# Changing a minibinder against Armadillo repeat-containing protein 8

The target is Armadillo repeat-containing protein 8: MSLQVLNLLVNALTHDEANVRTAACICLKTVSRSIKNLSAGYFMNERIVIPLVRLLSDLCTSVQVAALGAISNIVVDFTPNKSTIIQCGGIKELVHLTKSMDSSLRLNAVWSLRNMIFLADKMCKEAIFMELTASSVATLICDPEPSCRIL

The starting binder: MKLVSATKGTKYPGNPNAKELLADDDDDGTSILYQYEEDGKLILVLTRTDDDDPDDDEVYTFVFDKN

In silico complex, binder last:
């Protein structure tokens, strides 16, 4: 697979039609092994990962599911993509989707987090833990009892 | 190069000039990505097949204008 083809698929991720964005995600999922080989330099990781993470908040659920599938495959053994996911706020989006009412979104979000953790370094695991903890304990820390004393 | 169309179908008739870029085989089936050129356009075809049911096959076709 050539760099030209990869760039074409990535550009399709921002297309106006939801069917095009969905198909682009499915293609990137299928070719994820070649993506890792082509993006061995740092210049391509952000160009691939950032649009996929933006699709996690797409208005169309089918696009969100397809983006989760692509993300799970591109991160599973590849530290550079894990790092980019963290830097662009992707862990927050993944954790949010684990609480979705849609079962496909929940399942795929959990699977993507599992693949983020698999073979991850300590810093990546800590970043994931921080987001999971914040999501779980927000009510415990949002209003400390002595907060009124500051007023 | 600009995307002209992307369509979903159920059948890939084949192109003798198509190049298989990648194949992926997992528990749910087989995916193959093909590339060819036709009439000044670059065409990518992603085929996804269910091992047990060819009626569930999915074919995604992307057409790019080279200019």

All structures and outcomes here come from a prediction model, and real binding may differ.

## Step 1: L3H + R48F

With L3H + R48F, the binder may well hold the target less avidly, according to the model. In the starting design, binder Leu3 rests on target His15, and binder Arg48 lies against target Ile26, near the like-charged Lys29. The variant has no reliable placement, so neither change can be singled out. The starting design stays the running best.

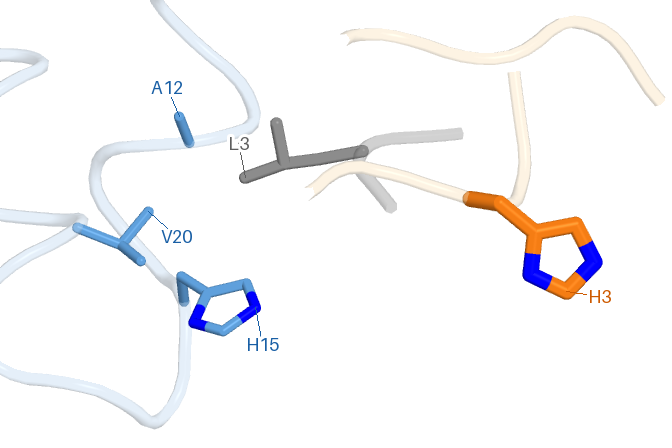
L3H overlaid on the earlier pose near target Ala12, His15 and Val20, with the old side chain gray, the new one orange and target residues blue. Here and below, any dashes link polar atoms that lie close in one sampled model; a bond that most other predictions lack is treated as absent in the text.

## Step 2: F62K

Under F62K, predicted affinity goes down, and the change is dropped. Binder Phe62 covers Ala23, Ala24 and Cys27 on a target helix. With lysine, the model cannot settle on a complex, probably because this nonpolar patch offers nothing to compensate a buried charge.

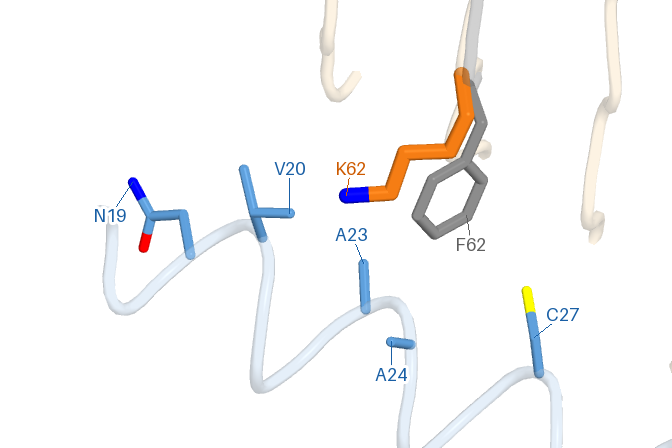
F62K overlaid on the earlier pose, with target Val20, Ala23, Ala24 and Cys27.

## Step 3: Y60Q

Per the model, Y60Q probably lowers affinity. Binder Tyr60, on the same strand as Phe62, lays its ring against target Ala23 and Ile26. Glutamine is smaller and more polar, which may explain why the pose becomes uncertain. Tyr60 stays.

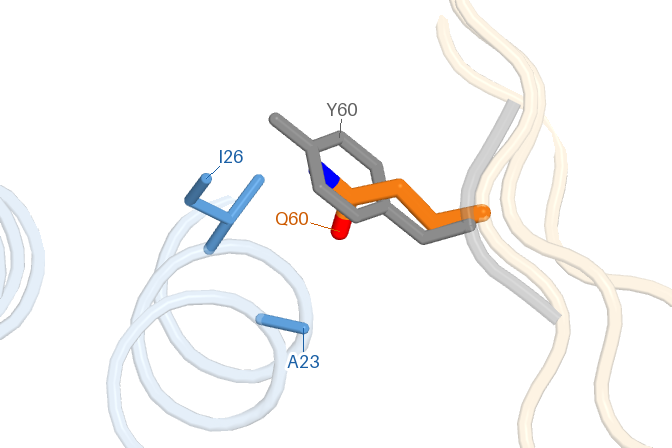
Y60Q beside target Ala23 and Ile26.

## Step 4: L33Y

The sequence containing L33Y is predicted to bind more loosely. Binder Leu33, on the third strand, only grazes target Val31, yet tyrosine leaves no dependable pose. That faint contact explains little, though the larger ring may lack room. Leucine is retained.

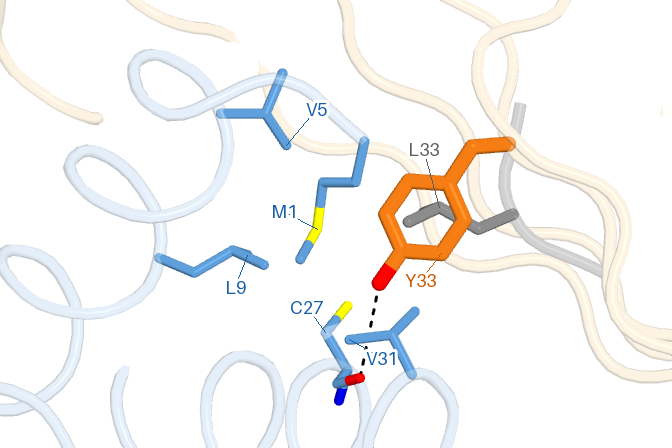
L33Y among target Met1, Val5, Leu9, Cys27 and Val31.

## Step 5: L21F

With L21F, the binder is expected to bind much as before. Binder Leu21 sits on target Val5, whereas phenylalanine just brushes target Met1 and Thr30. Binder Leu22 also loses target Val31, and binder Ser31 loses target Thr30. The contacts do not explain the even result, and the running best is unchanged.

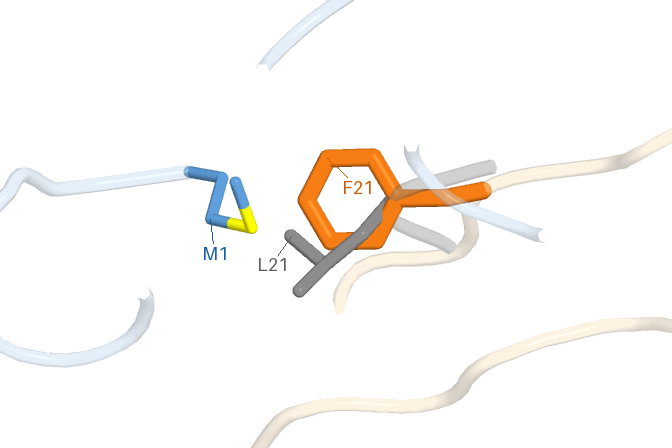
L21F near target Met1, with the old binder overlaid on the new pose.

## Step 6: L44R + F64V

Under L44R + F64V, computed affinity falls. Binder Leu44 and Phe64 meet Val5 and Leu8 on the target's first helix, and the variant cannot be placed with confidence. Either a charge against valine or the loss of a ring against leucine could be responsible. Both changes are discarded.

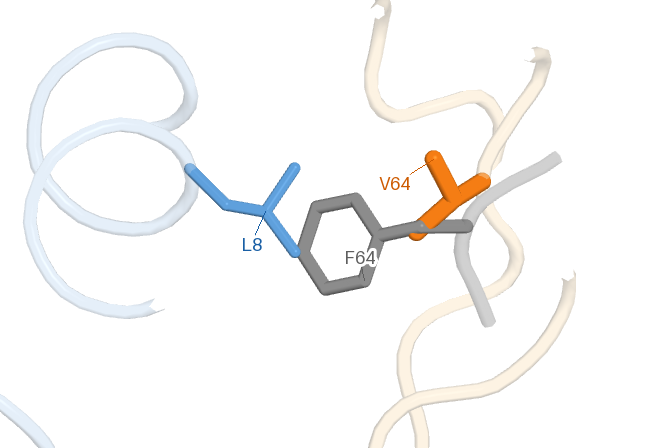
F64V next to target Leu8.

## Step 7: L22F

Per the model, L22F probably boosts affinity. On the binder's second strand, Phe22 meets target Val31 and Ser34 just as leucine did, while binder Ser31 slips off target Thr30. With the same partners, the gain may come from a broader ring covering them more fully. This variant becomes the running best.

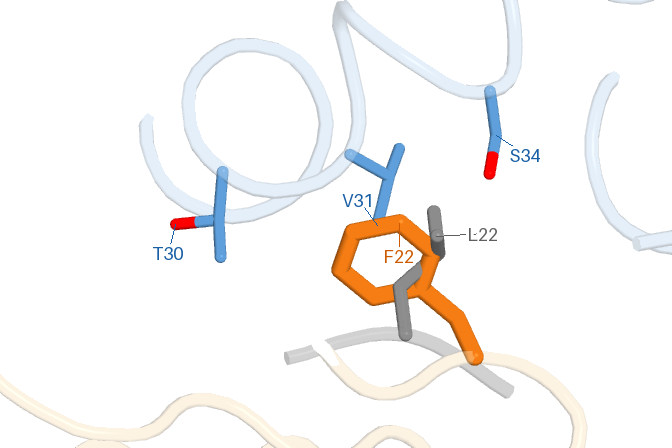
L22F with target Thr30, Val31 and Ser34.

## Step 8: L21M + D24E

The sequence containing L21M + D24E binds more loosely in the prediction. Binder Met21 gives up leucine's contact with target Val5 and only skims target Met1 and Ser2. Binder Glu24 keeps aspartate's salt bridge to target Arg33. Losing Val5 was tolerated in step 5, so it is not a sufficient explanation. Neither change is kept.

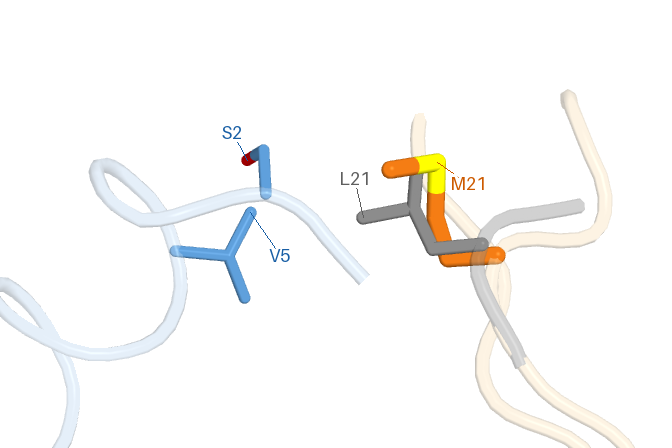
L21M near target Ser2 and Val5.

## Step 9: L44F

With L44F, the binder may well bind far less avidly, the model suggests. Binder Leu44 reaches from the fourth strand to target Val5, and phenylalanine leaves no credible pose. Both residues are hydrophobic, so size or shape is the likely problem. Leu44 stays.

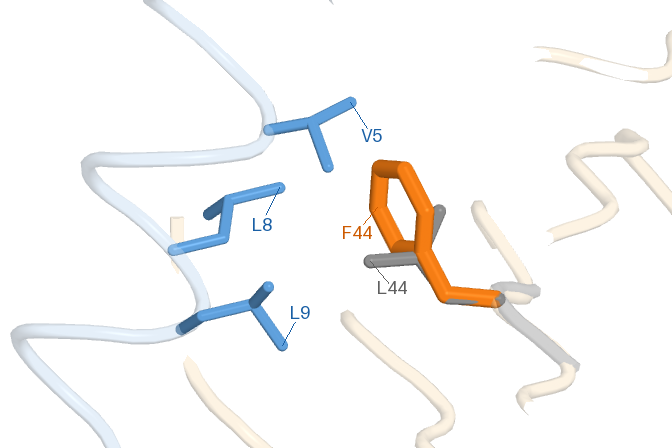
L44F overlaid on the earlier pose, with target Val5, Leu8 and Leu9.

## Step 10: A6F

Under A6F, predicted affinity goes up. Binder Ala6, on the first strand, touches only target Val20, while phenylalanine spreads across Asn19, Val20 and Ala23. The ring plausibly buries surface that a methyl group cannot reach.

Other contacts shift too. Binder Met1 gains target Gln4, binder Phe22 gains target Met1, and binder Asp24 forms a salt bridge with target Lys29. Binder Leu3, Leu21 and Phe62 release target His15, Val5 and Ala24, respectively. A6F joins L22F in the running best.

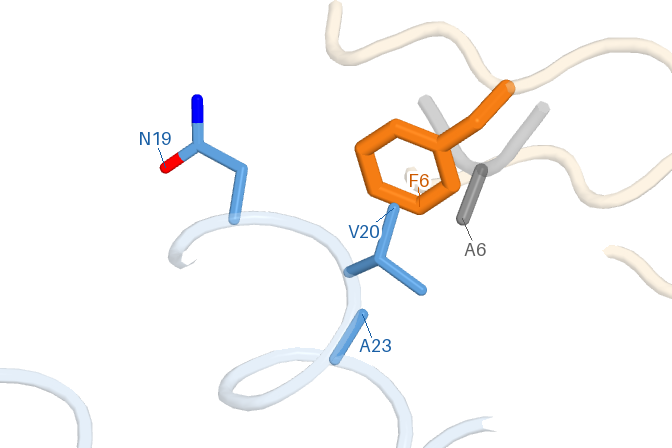
A6F with target Asn19, Val20 and Ala23.

## Step 11: D24N

Per the model, D24N probably leaves affinity about where it is. Binder Asp24 pairs with target Lys29 and Arg33 and leans on Thr30. Neutral asparagine keeps only the Thr30 contact. The salt bridges seem to add little, as is common where water competes for charges. The running best keeps Asp24.

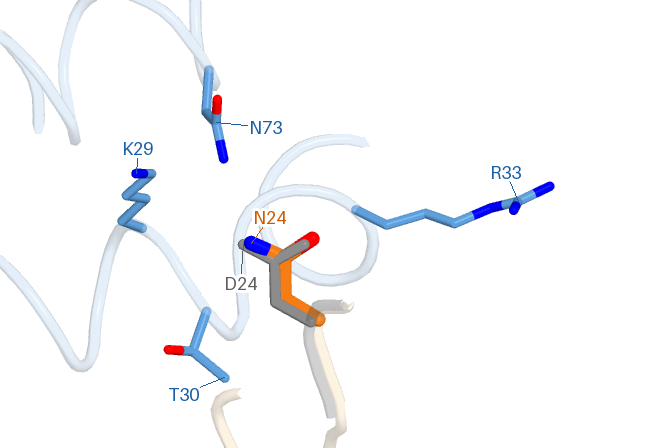
D24N with target Lys29, Thr30, Arg33 and Asn73.

## Step 12: F64E

The sequence containing F64E is predicted to bind far more loosely. Binder Phe64 lies on target Leu8, and with glutamate the model finds no convincing arrangement. The likely cause is the exchange of a hydrophobic ring for a charge that leucine cannot satisfy. The change is rejected.

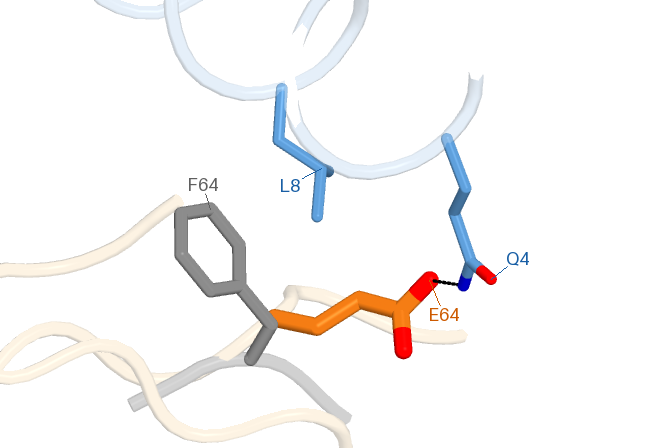
F64E near target Gln4 and Leu8.

## Step 13: S31K + F62Y

With S31K + F62Y, the binder is expected to bind less avidly. Binder Lys31 touches target Thr30, as serine does. Binder Tyr62 stays on target Ala23 and hydrogen-bonds to its backbone, but loses phenylalanine's contact with Cys27.

Elsewhere, binder Leu21 and Leu46 pick up target Val5 and Thr30, while the Gln4, Met1 and Lys29 contacts gained on the target in step 10 disappear. The hydroxyl may pull the ring off its nonpolar patch, but the lysine could also be at fault. The pair is dropped.

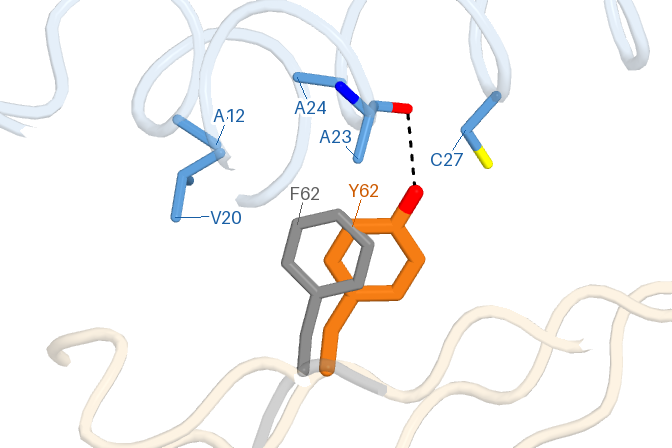
F62Y with target Val20, Ala23, Ala24 and Cys27.

## Step 14: M1F + R48E

Under M1F + R48E, modelled affinity declines. Phe1, in the binder's opening loop, keeps methionine's contacts with target Gln4 and Leu8, and binder Glu48 rests on target Ile26 as arginine does. These unchanged contacts do not account for the decline. The running best stands.

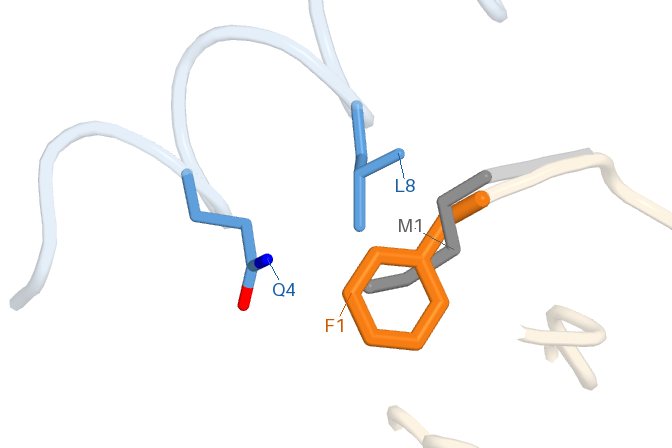
M1F beside target Gln4 and Leu8.

## Step 15: R48I

Per the model, R48I probably makes little difference to affinity. Binder Ile48 takes over arginine's contact with target Ile26. Binder Ser31 gains a hydrogen bond to target Thr30, and binder Leu33 reaches target Cys27, without clear benefit. Arginine's charge appears dispensable, but the change is not carried forward.

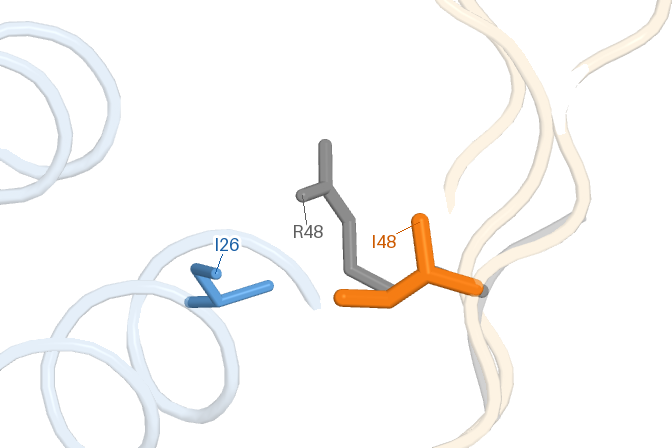
R48I next to target Ile26.

## Step 16: L46F + F64Y

The sequence containing L46F + F64Y is predicted to bind more tightly. Binder Leu46 contacts target Ile26 and Cys27, and phenylalanine extends along that helix to Thr30. Binder Tyr64 keeps a ring on target Leu8. Binder Leu21 regains target Val5, while binder Met1 leaves target Gln4 and binder Asp24 leaves target Lys29 and Thr30.

Wider coverage at position 46 is a plausible reason, though neither change is tested alone. Both enter the running best.

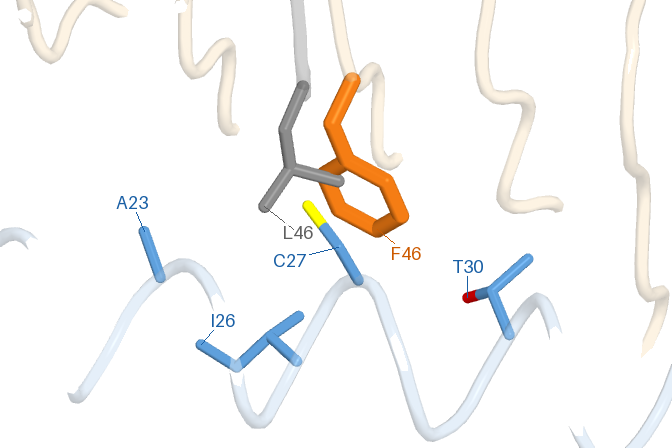
L46F with target Ala23, Ile26, Cys27 and Thr30.

## Step 17: Q35E

With Q35E, the binder may well bind less avidly, going by the prediction. Binder Gln35, on the third strand, makes only glancing contact with target Val5, and so does glutamate. The contacts give no explanation, although a charge near a hydrophobic surface could be costly. Gln35 stays.

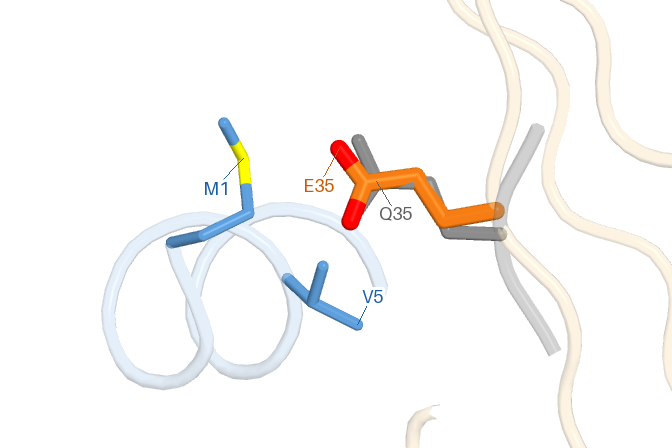
Q35E near target Met1 and Val5.

## Step 18: R48Q + V63T

Under R48Q + V63T, computed affinity drops. In the running best, neither binder Arg48 nor Val63 touches the target consistently. Gln48 grazes target Ile26 and Thr30, and Thr63 still makes no lasting contact. Binder Phe46 loses target Ile26, while binder Leu3 and Leu44 gain target His15 and Leu8. The lost Ile26 contact may matter, but it cannot be traced to either change. Neither is kept.

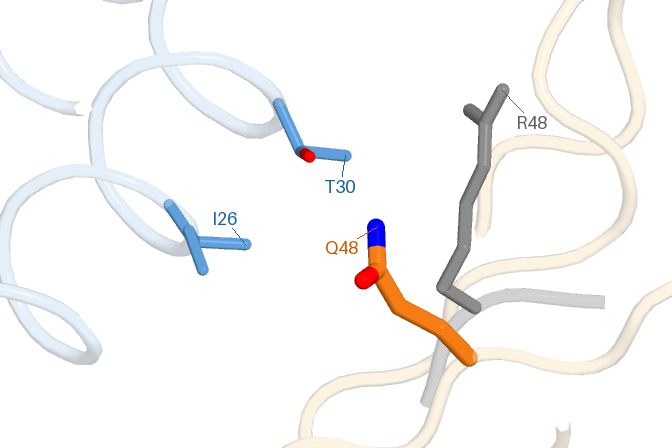
R48Q beside target Ile26 and Thr30.

## What this target wants

The best design overall carries A6F + L22F + L46F + F64Y: MKLVSFTKGTKYPGNPNAKELFADDDDDGTSILYQYEEDGKLILVFTRTDDDDPDDDEVYTFVYDKN

Its interface is modelled with confidence, and it is predicted to bind far better than the starting design.

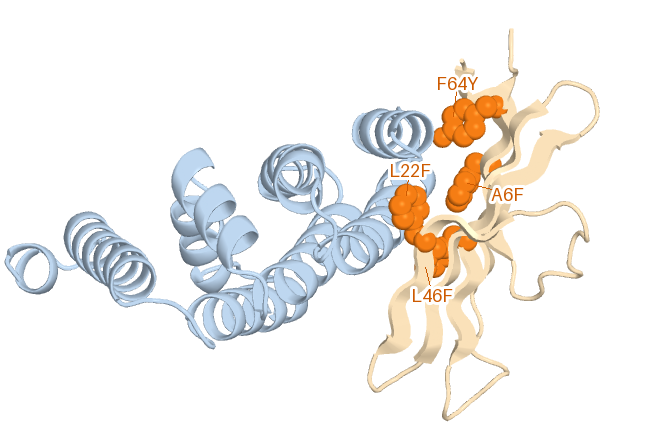
The whole final complex, with the target pale blue, the binder pale orange and side chains that differ from the start as orange spheres.

The predictions favor a largely hydrophobic sheet laid across the target's helices, with aromatic rings along the stretch from Asn19 to Ile35. Binder Phe6 covers target Asn19, Val20 and Ala23, and binder Phe22 covers target Val31, Ser34 and Ile35. Between them, binder Tyr60 meets target Ala23 and Ile26, and binder Phe62 meets target Leu9, Ala23 and Cys27. Binder Phe46, supported only together with Tyr64, spans target Ile26, Cys27 and Thr30.

On the target's first helix, the model prefers leucine at binder position 44, against Val5 and Leu9, and a ring at position 64, against Leu8. Polar contacts look secondary. The backbone of binder Ala23 hydrogen-bonds to target Ser34 and binder Asp24 pairs with target Arg33, but removing the charge at binder position 24 or 48 had little predicted effect when tried alone.

The predictions argue against charges at binder positions 35, 62 and 64, against glutamine in place of Tyr60, and against larger rings at positions 33 and 44. They favor adding an aromatic side chain where it appears to have both room and nonpolar target surface to cover.